The target is a helix-turn-helix domain-containing protein from Burkholderia. Its site combines loops with adjoining helix and strand residues, placing nonpolar side chains and accessible backbone among several glutamates.

Target sequence: MSLHHENLAWEIELPSVKKIVLLAIARAANLNNRECCPSVQHLAFKCGLSESAVRSGIEALVELGLLEVMKVPGKGRVYRVMLGVEQPA

The binder is a nanobody (VHH) with the starting sequence: QVQLQESGGGSVQAGGSLTLSCAASGYTSRIYEMGWFRQAPGKENEGVAAINIFNGRTTYADSVKGRFTISRDNAKDTVYLRMNSLKPEDTAIYYCASKSISVDFGRPYKYWGQGTQVTVSS

In silico complex, binder last:
Amino acid sequence: MSLHHENLAWEIELPSVKKIVLLAIARAANLNNRECCPSVQHLAFKCGLSESAVRSGIEALVELGLLEVMKVPGKGRVYRVMLGVEQPA
Amino acid sequence: QVQLQESGGGSVQAGGSLTLSCAASGYTSRIYEMGWFRQAPGKENEGVAAINIFNGRTTYADSVKGRFTISRDNAKDTVYLRMNSLKPEDTAIYYCASKSISVDFGRPYKYWGQGTQVTVSS
């Protein structure tokens, strides 16, 4: 769980559905590796959204580059929040 | 309401190098992608390179792969285009452009800089 990544997510201007999904995932993410694996069912409960709306929101966040998704054997889907990622000039 | 300012253009000999900068200002919190385009006299505008602001993934035109590198400094809201092994065919006005989340979803780049001239002599 990371308040750091959640605080960064608040600074991203997004439509409400995408915004609440990003906030929920960012809060769940580990501070050190920026990863988490909440179920779509759990995210739907947390966000007050249907599972379909959560899936669509995740797809949009991946398209925008704010999330990466990995399938890990035994764990299912792992999300990585791409917040505060620095690159040298 | 995003302003983009290019810098670093100029004249170089073939085989030389230049680095362009593009600083974004104004309402930059929605920018998710920035890129470089170029236009030579009498030719159509061509995409050169782009970078995703959040994950750093890059794309390049085939004509510049291996020679040009796009990078970003998110703390300064700035992207760079390092151009190596320049050829006379790279002579063009280079434009910086950006895409914003809620406004530009699925659309072409909306915000553009004024351009900077790059001239490569043989």

None of these binders has been made or assayed, and all structures and binding effects are predictions. Numbering is sequential along each chain rather than by an antibody scheme.

In the starting CDR1, Tyr27 hydrogen-bonds to target Glu13, Arg30 forms a salt bridge with that glutamate, and Tyr32 rests on target Leu64. In CDR2, Asn52 hydrogen-bonds to the backbone of target Leu64, Phe54 lies against target Ile12, Gly65 and Leu66, Asn55 meets target Met82, and Arg57 pairs with target Glu68. Framework Arg72 bonds to the backbone of target Val85 and contacts target Gln87. In CDR3, Ile101 touches target Leu14 and Leu64, and Phe105 touches target Glu63. Each mutant is built from and compared with the incumbent, the best binder so far.

Status of Asn52Val/Asn55Ile: predicted affinity is diminished versus the incumbent. Both CDR2 amides become branched hydrocarbons, and the mutant cannot be placed reliably on the target. Valine has no side-chain donor for the backbone of target Leu64, a plausible cost, although the change beside target Met82 may also contribute.

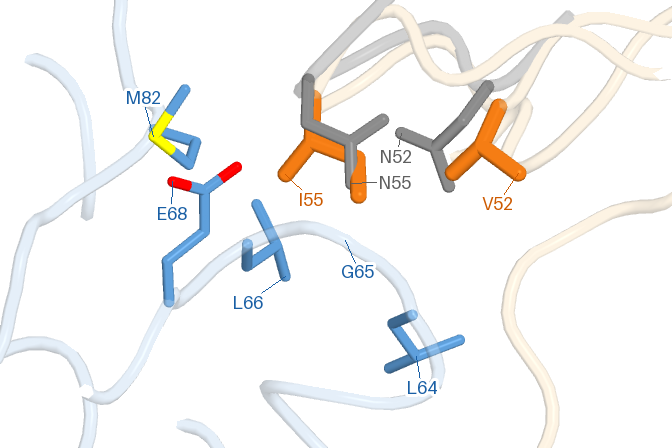
Asn52Val/Asn55Ile laid onto the incumbent's pose near target Leu64 and Met82, with old side chains gray, new ones orange and target residues blue. In every panel, a dashed line is a polar contact in that particular model; only those that persist from model to model count as bonds in the text.

In the presence of Asn55Leu/Ile101Val, modelled binding appears greatly diminished. Leucine removes the polar group beside target Met82, while valine shortens the side chain that reaches target Leu14 and Leu64. No dependable complex emerges to show which matters more.

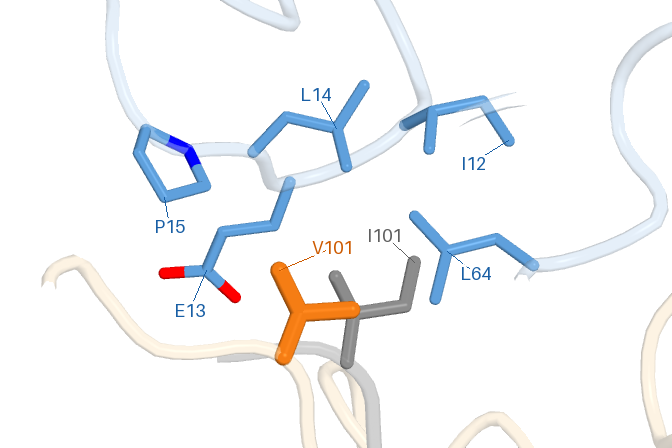
Ile101Val with target Glu13, Leu14 and Leu64.

Annotation for Tyr32Leu/Asn52Val: predicted to be strongly affinity-reducing. Both original residues engage target Leu64, one by packing and the other by a hydrogen bond. The mutant's placement is uncertain, but weakening two holds on one residue could explain the loss.

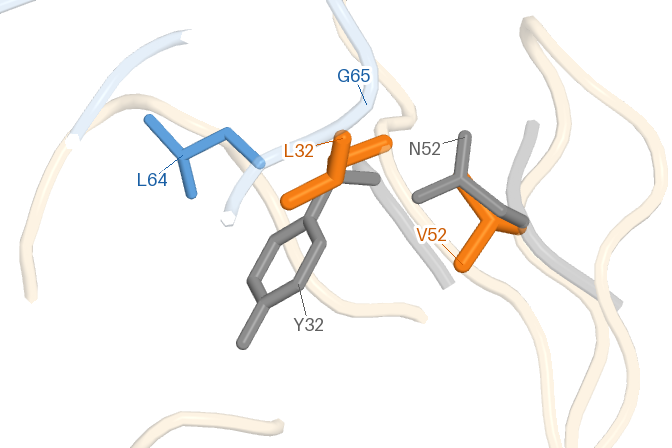
Tyr32Leu/Asn52Val beside target Leu64 and Gly65.

Status of Tyr32Phe/Asn55Lys/Ile101Thr: computed affinity falls far below the incumbent's. The mutations remove a hydroxyl from the ring on target Leu64, introduce a long cation by target Met82, and make the contact with target Leu14 smaller and more polar. Without a trustworthy pose, their effects remain unresolved.

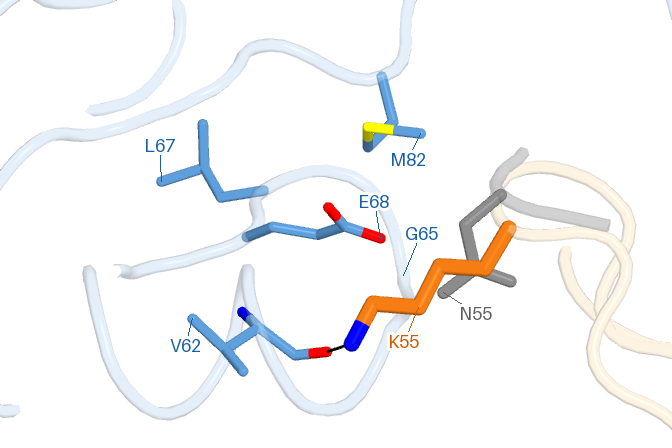
Asn55Lys near target Glu68 and Met82.

With Ser29Gln/Tyr32Val/Phe54Arg present, predicted binding appears much weaker, and no clear docking geometry results. Ser29 only grazes target Glu11 and Glu13, whereas the two rings cover target Ile12 and Leu64 through Leu66. Losing both rings and bringing a charge to this nonpolar surface is the likelier cause.

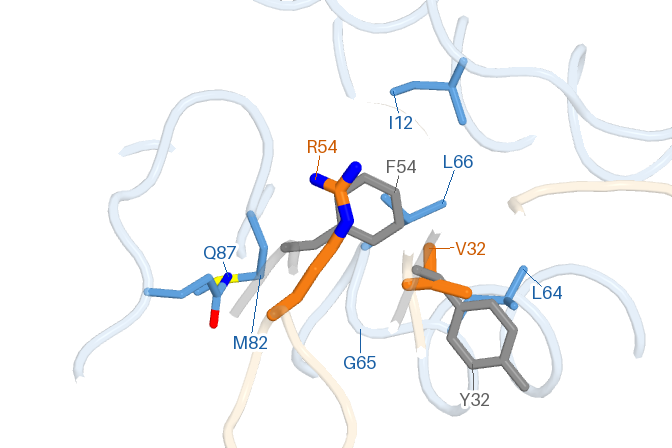
Tyr32Val/Phe54Arg with target Ile12, Leu64, Gly65 and Leu66.

Annotation for Asn52Ala/Asn55Phe: strongly affinity-reducing in the model, with the pose undetermined. Alanine's methyl cannot hydrogen-bond to the backbone of target Leu64, and phenylalanine may be too bulky beside target Met82. This second nonpolar pair suggests that one or both amides matter.

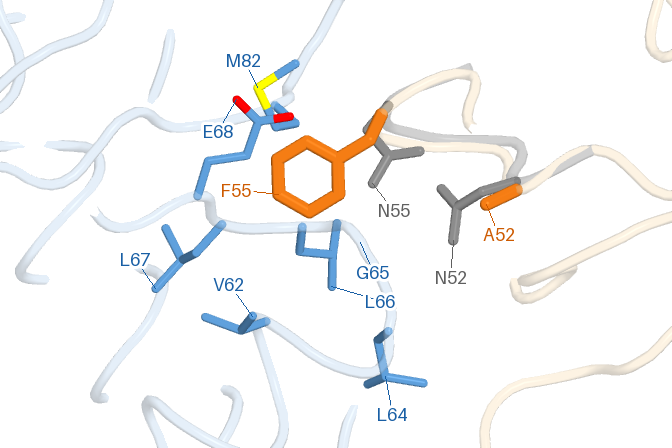
Asn52Ala/Asn55Phe superimposed on the incumbent's pose near target Leu64 and Met82.

Status of Asn55Leu/Ile101Leu/Phe105Thr: expected affinity is sharply diminished. The side chains facing target Met82, Leu14, Leu64 and Glu63 change in polarity, branching or size all at once. The resulting complex is too uncertain for its contacts to explain the decline.

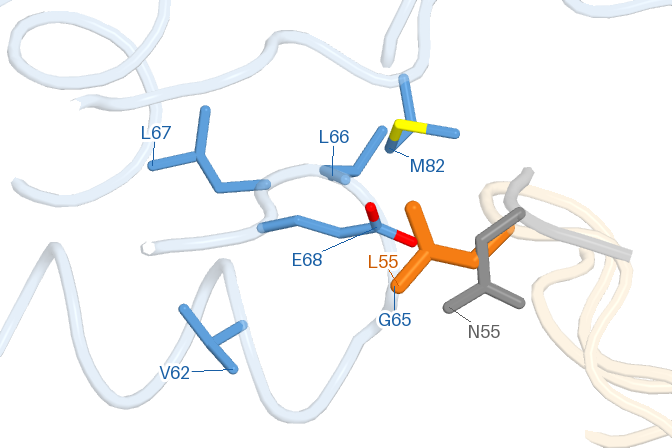
Asn55Leu laid onto the incumbent's pose beside target Gly65, Glu68 and Met82.

In the presence of Tyr27Lys/Phe54Tyr/Asn55Arg, computed binding appears greatly reduced, and no reliable arrangement is found. Lysine replaces a hydrogen-bonding ring at target Glu13, tyrosine adds a hydroxyl near target Ile12 and Leu66, and arginine lengthens the side chain at target Met82. Positive charge near target glutamates is evidently not sufficient here.

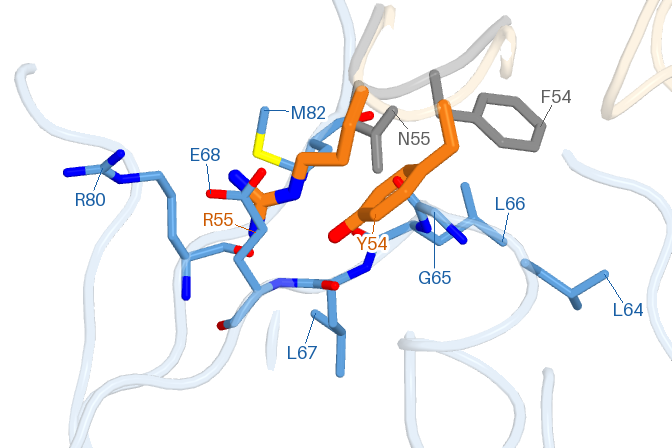
Phe54Tyr/Asn55Arg overlaid on the incumbent's pose with target Leu66, Glu68 and Met82.

Annotation for Tyr32Gly/Ile51Ala: predicted to be strongly affinity-reducing. Glycine removes the ring on target Leu64 and may loosen CDR1. Ile51 scarcely reaches target Gln87, so its truncation might instead disturb the nanobody's own packing, though no credible pose is available to check either idea.

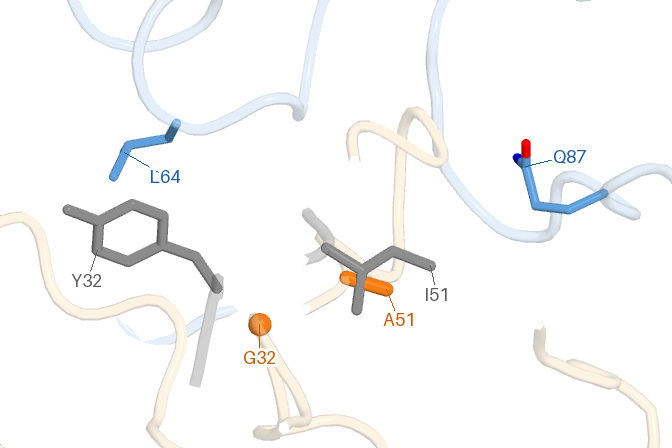
Tyr32Gly/Ile51Ala with target Leu64 and Gln87.

Status of Ser29Ile/Tyr32Met: modelled affinity is far lower, and the starting design remains the incumbent. Isoleucine brings hydrocarbon near target Glu11 and Glu13, while flexible methionine replaces the flat ring on target Leu64. Either could account for the lack of a well-defined complex.

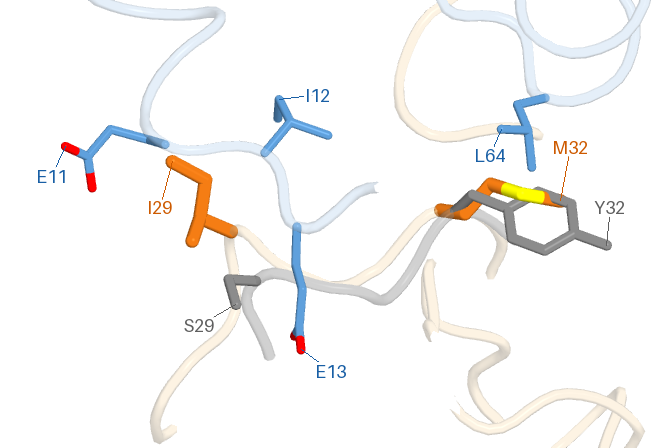
Ser29Ile/Tyr32Met near target Glu11, Glu13 and Leu64.

In the presence of Ser29Asn/Arg30Leu/Phe105Leu, predicted binding appears essentially unaffected. Asn29 remains marginal, Leu30 keeps contact with target Glu13 without the salt bridge, and Leu105 spreads from target Glu63 onto target Ala60 and Leu64. Either the bridge is dispensable or the broader packing offsets its loss. The mutations are not kept.

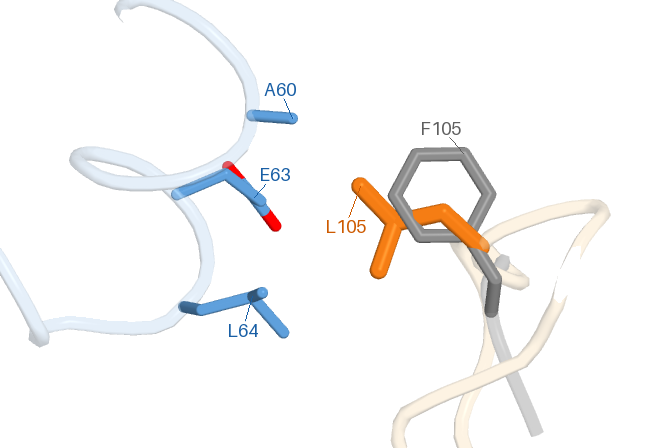
Phe105Leu against target Ala60, Glu63 and Leu64.

Annotation for Arg30Ser/Ile101Thr/Ser102Asp: predicted to be affinity-enhancing, making this the new incumbent. Thr101 trades isoleucine's packing against target Leu14 and Leu64 for a hydrogen bond to the backbone of target Glu13. Ser30 still touches that glutamate, without a salt bridge, and Ser29 gains a backbone-to-backbone bond with it. Asp102 only skims target Pro15, as serine does, and Arg57 loses its pairing with target Glu68. The new backbone bonds may outweigh the lost ion pairs, which often contribute little when exposed to water. Ile101Thr also occurs in an earlier, much poorer mutant, so it does not guarantee a gain.

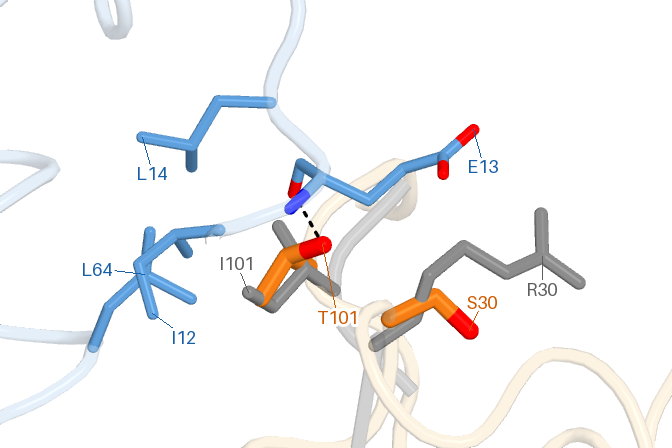
Arg30Ser/Ile101Thr with target Glu13, Leu14 and Leu64.

Status of Asn55Arg/Asp102Gln: computed affinity is greatly diminished versus the new incumbent, with no convincing pose. Asp102 has only a glancing contact with target Pro15. Suspicion therefore falls more on replacing the compact amide at target Met82, a feature of several other weakened mutants.

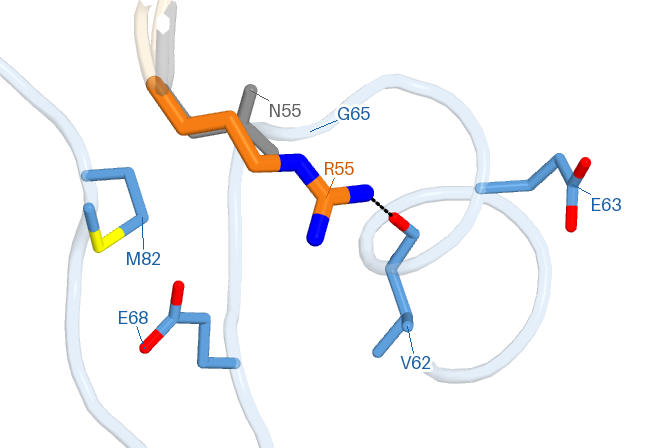
Asn55Arg near target Glu63, Glu68 and Met82.

With Ser30Thr/Asn55Pro/Asp102Arg present, modelled binding appears severely diminished. Threonine adds a methyl by target Glu13, arginine reverses the charge near target Pro15, and proline constrains the backbone beside target Met82. Distortion of CDR2 is plausible, but the geometry is too uncertain to confirm it.

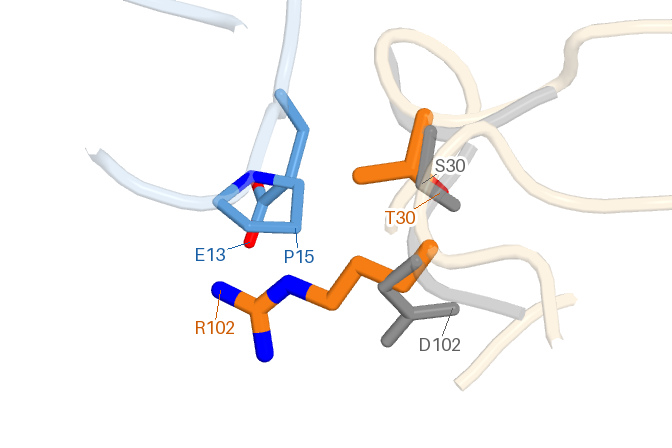
Ser30Thr/Asp102Arg laid onto the incumbent's pose by target Glu13 and Pro15.

Annotation for Tyr32Phe/Thr101Leu: affinity-reducing by prediction. Both new side chains lie against target Leu64, but Leu101 forfeits the hydrogen bond to the backbone of target Glu13. Ser29 and Ser30 also lose their contacts with that residue, suggesting that CDR1 and CDR3 grip this loop cooperatively and that nonpolar packing is a poor substitute.

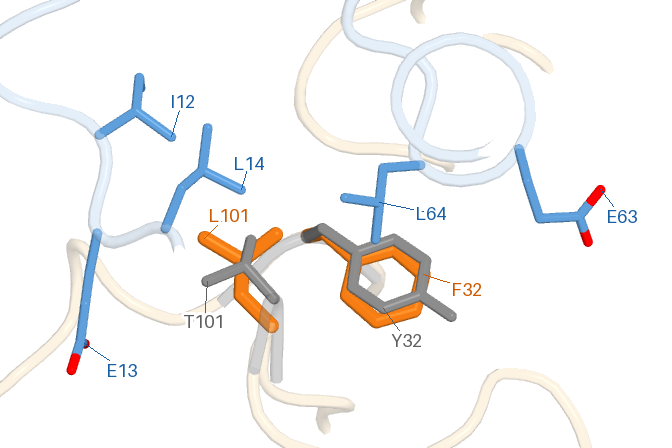
Tyr32Phe/Thr101Leu with target Glu13, Leu14 and Leu64.

Status of Asp102Thr/Phe105Asn: predicted affinity improves, and both mutations are carried forward. Thr102 settles against target Glu13, whereas aspartate merely brushes target Pro15. Phe105, which in the incumbent covers target Ala60, Glu63 and Leu64, gives way to an asparagine with no persistent contact, while Arg57 regains target Glu68. Removing a negative charge near a glutamate may help, although neither mutation is tested alone.

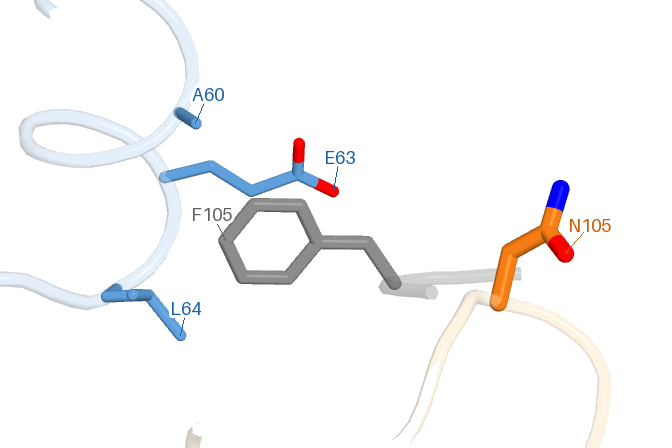
Phe105Asn beside target Ala60, Glu63 and Leu64.

In the presence of Ile51Leu/Phe54Met, computed binding appears greatly diminished, and the complex becomes ill-defined. Ile51 makes no lasting target contact, so the more direct explanation is that methionine cannot reproduce the ring's flat fit over target Ile12, Gly65 and Leu66. An internal effect of Leu51 remains possible.

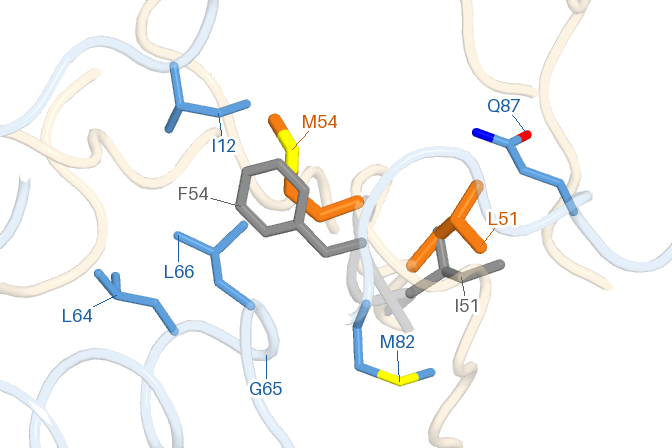
Ile51Leu/Phe54Met with target Ile12, Gly65, Leu66 and Gln87.

Annotation for Gly106Pro/Pro108Ile: expected to be affinity-reducing. Neither original residue holds the target steadily; afterwards Pro106 just reaches target Leu64 and Ile108 stays unengaged. Neighbouring Arg107 gains packing and a salt bridge with target Glu63, so the contacts do not explain the decline. Altered CDR3 shape may be responsible.

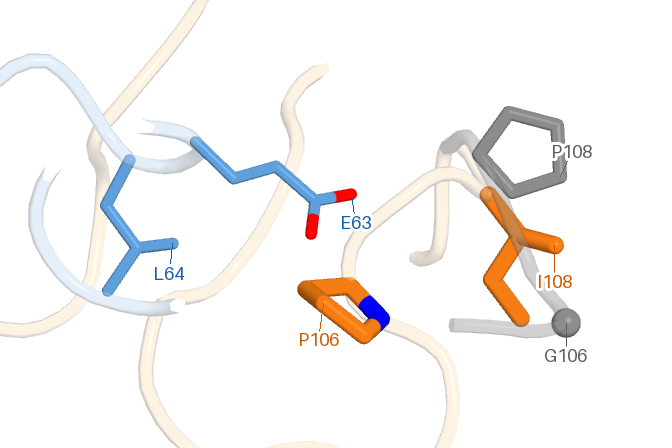
Gly106Pro/Pro108Ile near target Glu63 and Leu64, with the incumbent laid onto the mutant's pose.

Status of Val103Asp/Gly106Pro: modelled affinity improves over the incumbent, and both mutations are kept. Asp103 lightly touches target Lys18, where valine has no steady partner, and position 106 stays off the target. Asn105 gains a hydrogen bond and Arg107 a salt bridge, both with target Glu63, while Arg57 releases target Glu68 and Thr101 loses packing against target Leu14. Arg107 also approaches target Lys18, a repulsion that Asp103 may soften. Both Pro106 mutants show the Arg107 bridge, suggesting that proline orients the loop, with the net benefit depending on the accompanying mutation.

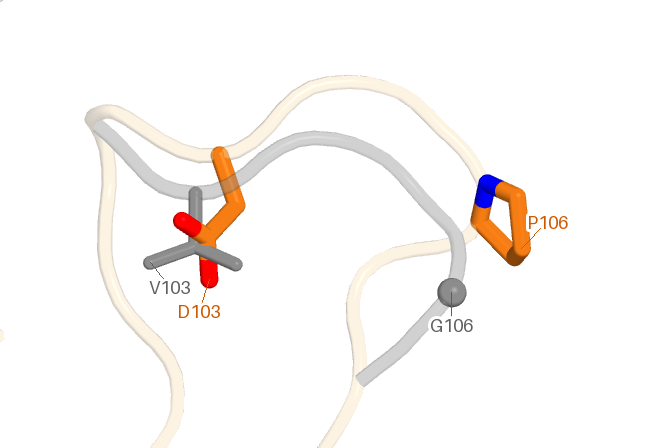
Val103Asp/Gly106Pro, with no target residue near enough to be drawn.

This mutant is the best design overall, with a confidently modelled interface and predicted binding far better than at the start. It carries Arg30Ser/Ile101Thr/Ser102Thr/Val103Asp/Phe105Asn/Gly106Pro.

Final sequence: QVQLQESGGGSVQAGGSLTLSCAASGYTSSIYEMGWFRQAPGKENEGVAAINIFNGRTTYADSVKGRFTISRDNAKDTVYLRMNSLKPEDTAIYYCASKSTTDDNPRPYKYWGQGTQVTVSS

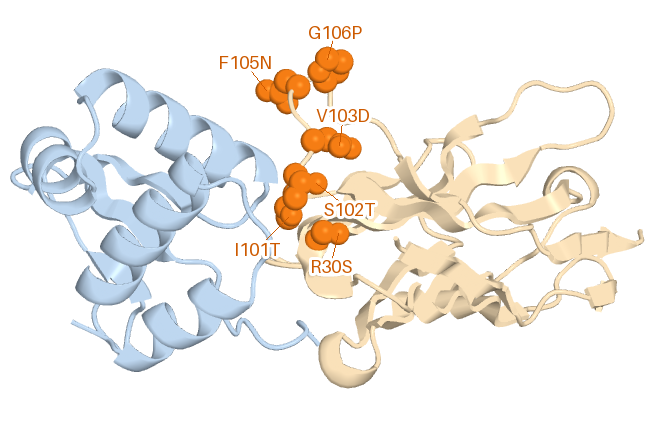
The final complex, with the target pale blue, the binder pale orange and side chains that differ from the start as orange spheres.

The predictions favor an aromatic centre, with binder Phe54 over target Ile12, Gly65 and Leu66 and binder Tyr32 on target Leu64. Beside it they favor small amides: Asn52 bonding to the backbone of target Leu64, and Asn55 against target Met82. Framework Arg72, never varied, holds target Val85 and Gln87. Around target Glu13, small hydroxyl-bearing residues at binder positions 29, 30, 101 and 102 are preferred, combining close packing with hydrogen bonds to the target backbone. Target Glu63 is served by polar Asn105 and cationic Arg107, in a loop containing Asp103, Pro106 and Pro108.

The changes to avoid are replacing either central ring, putting nonpolar residues at binder position 52 or nonpolar or cationic ones at 55, and exchanging the hydrogen bond of Thr101 for hydrophobic bulk. An added salt bridge does not by itself signal better predicted binding. Because every mutant combines mutations, these preferences are inferences from recurring patterns rather than isolated effects.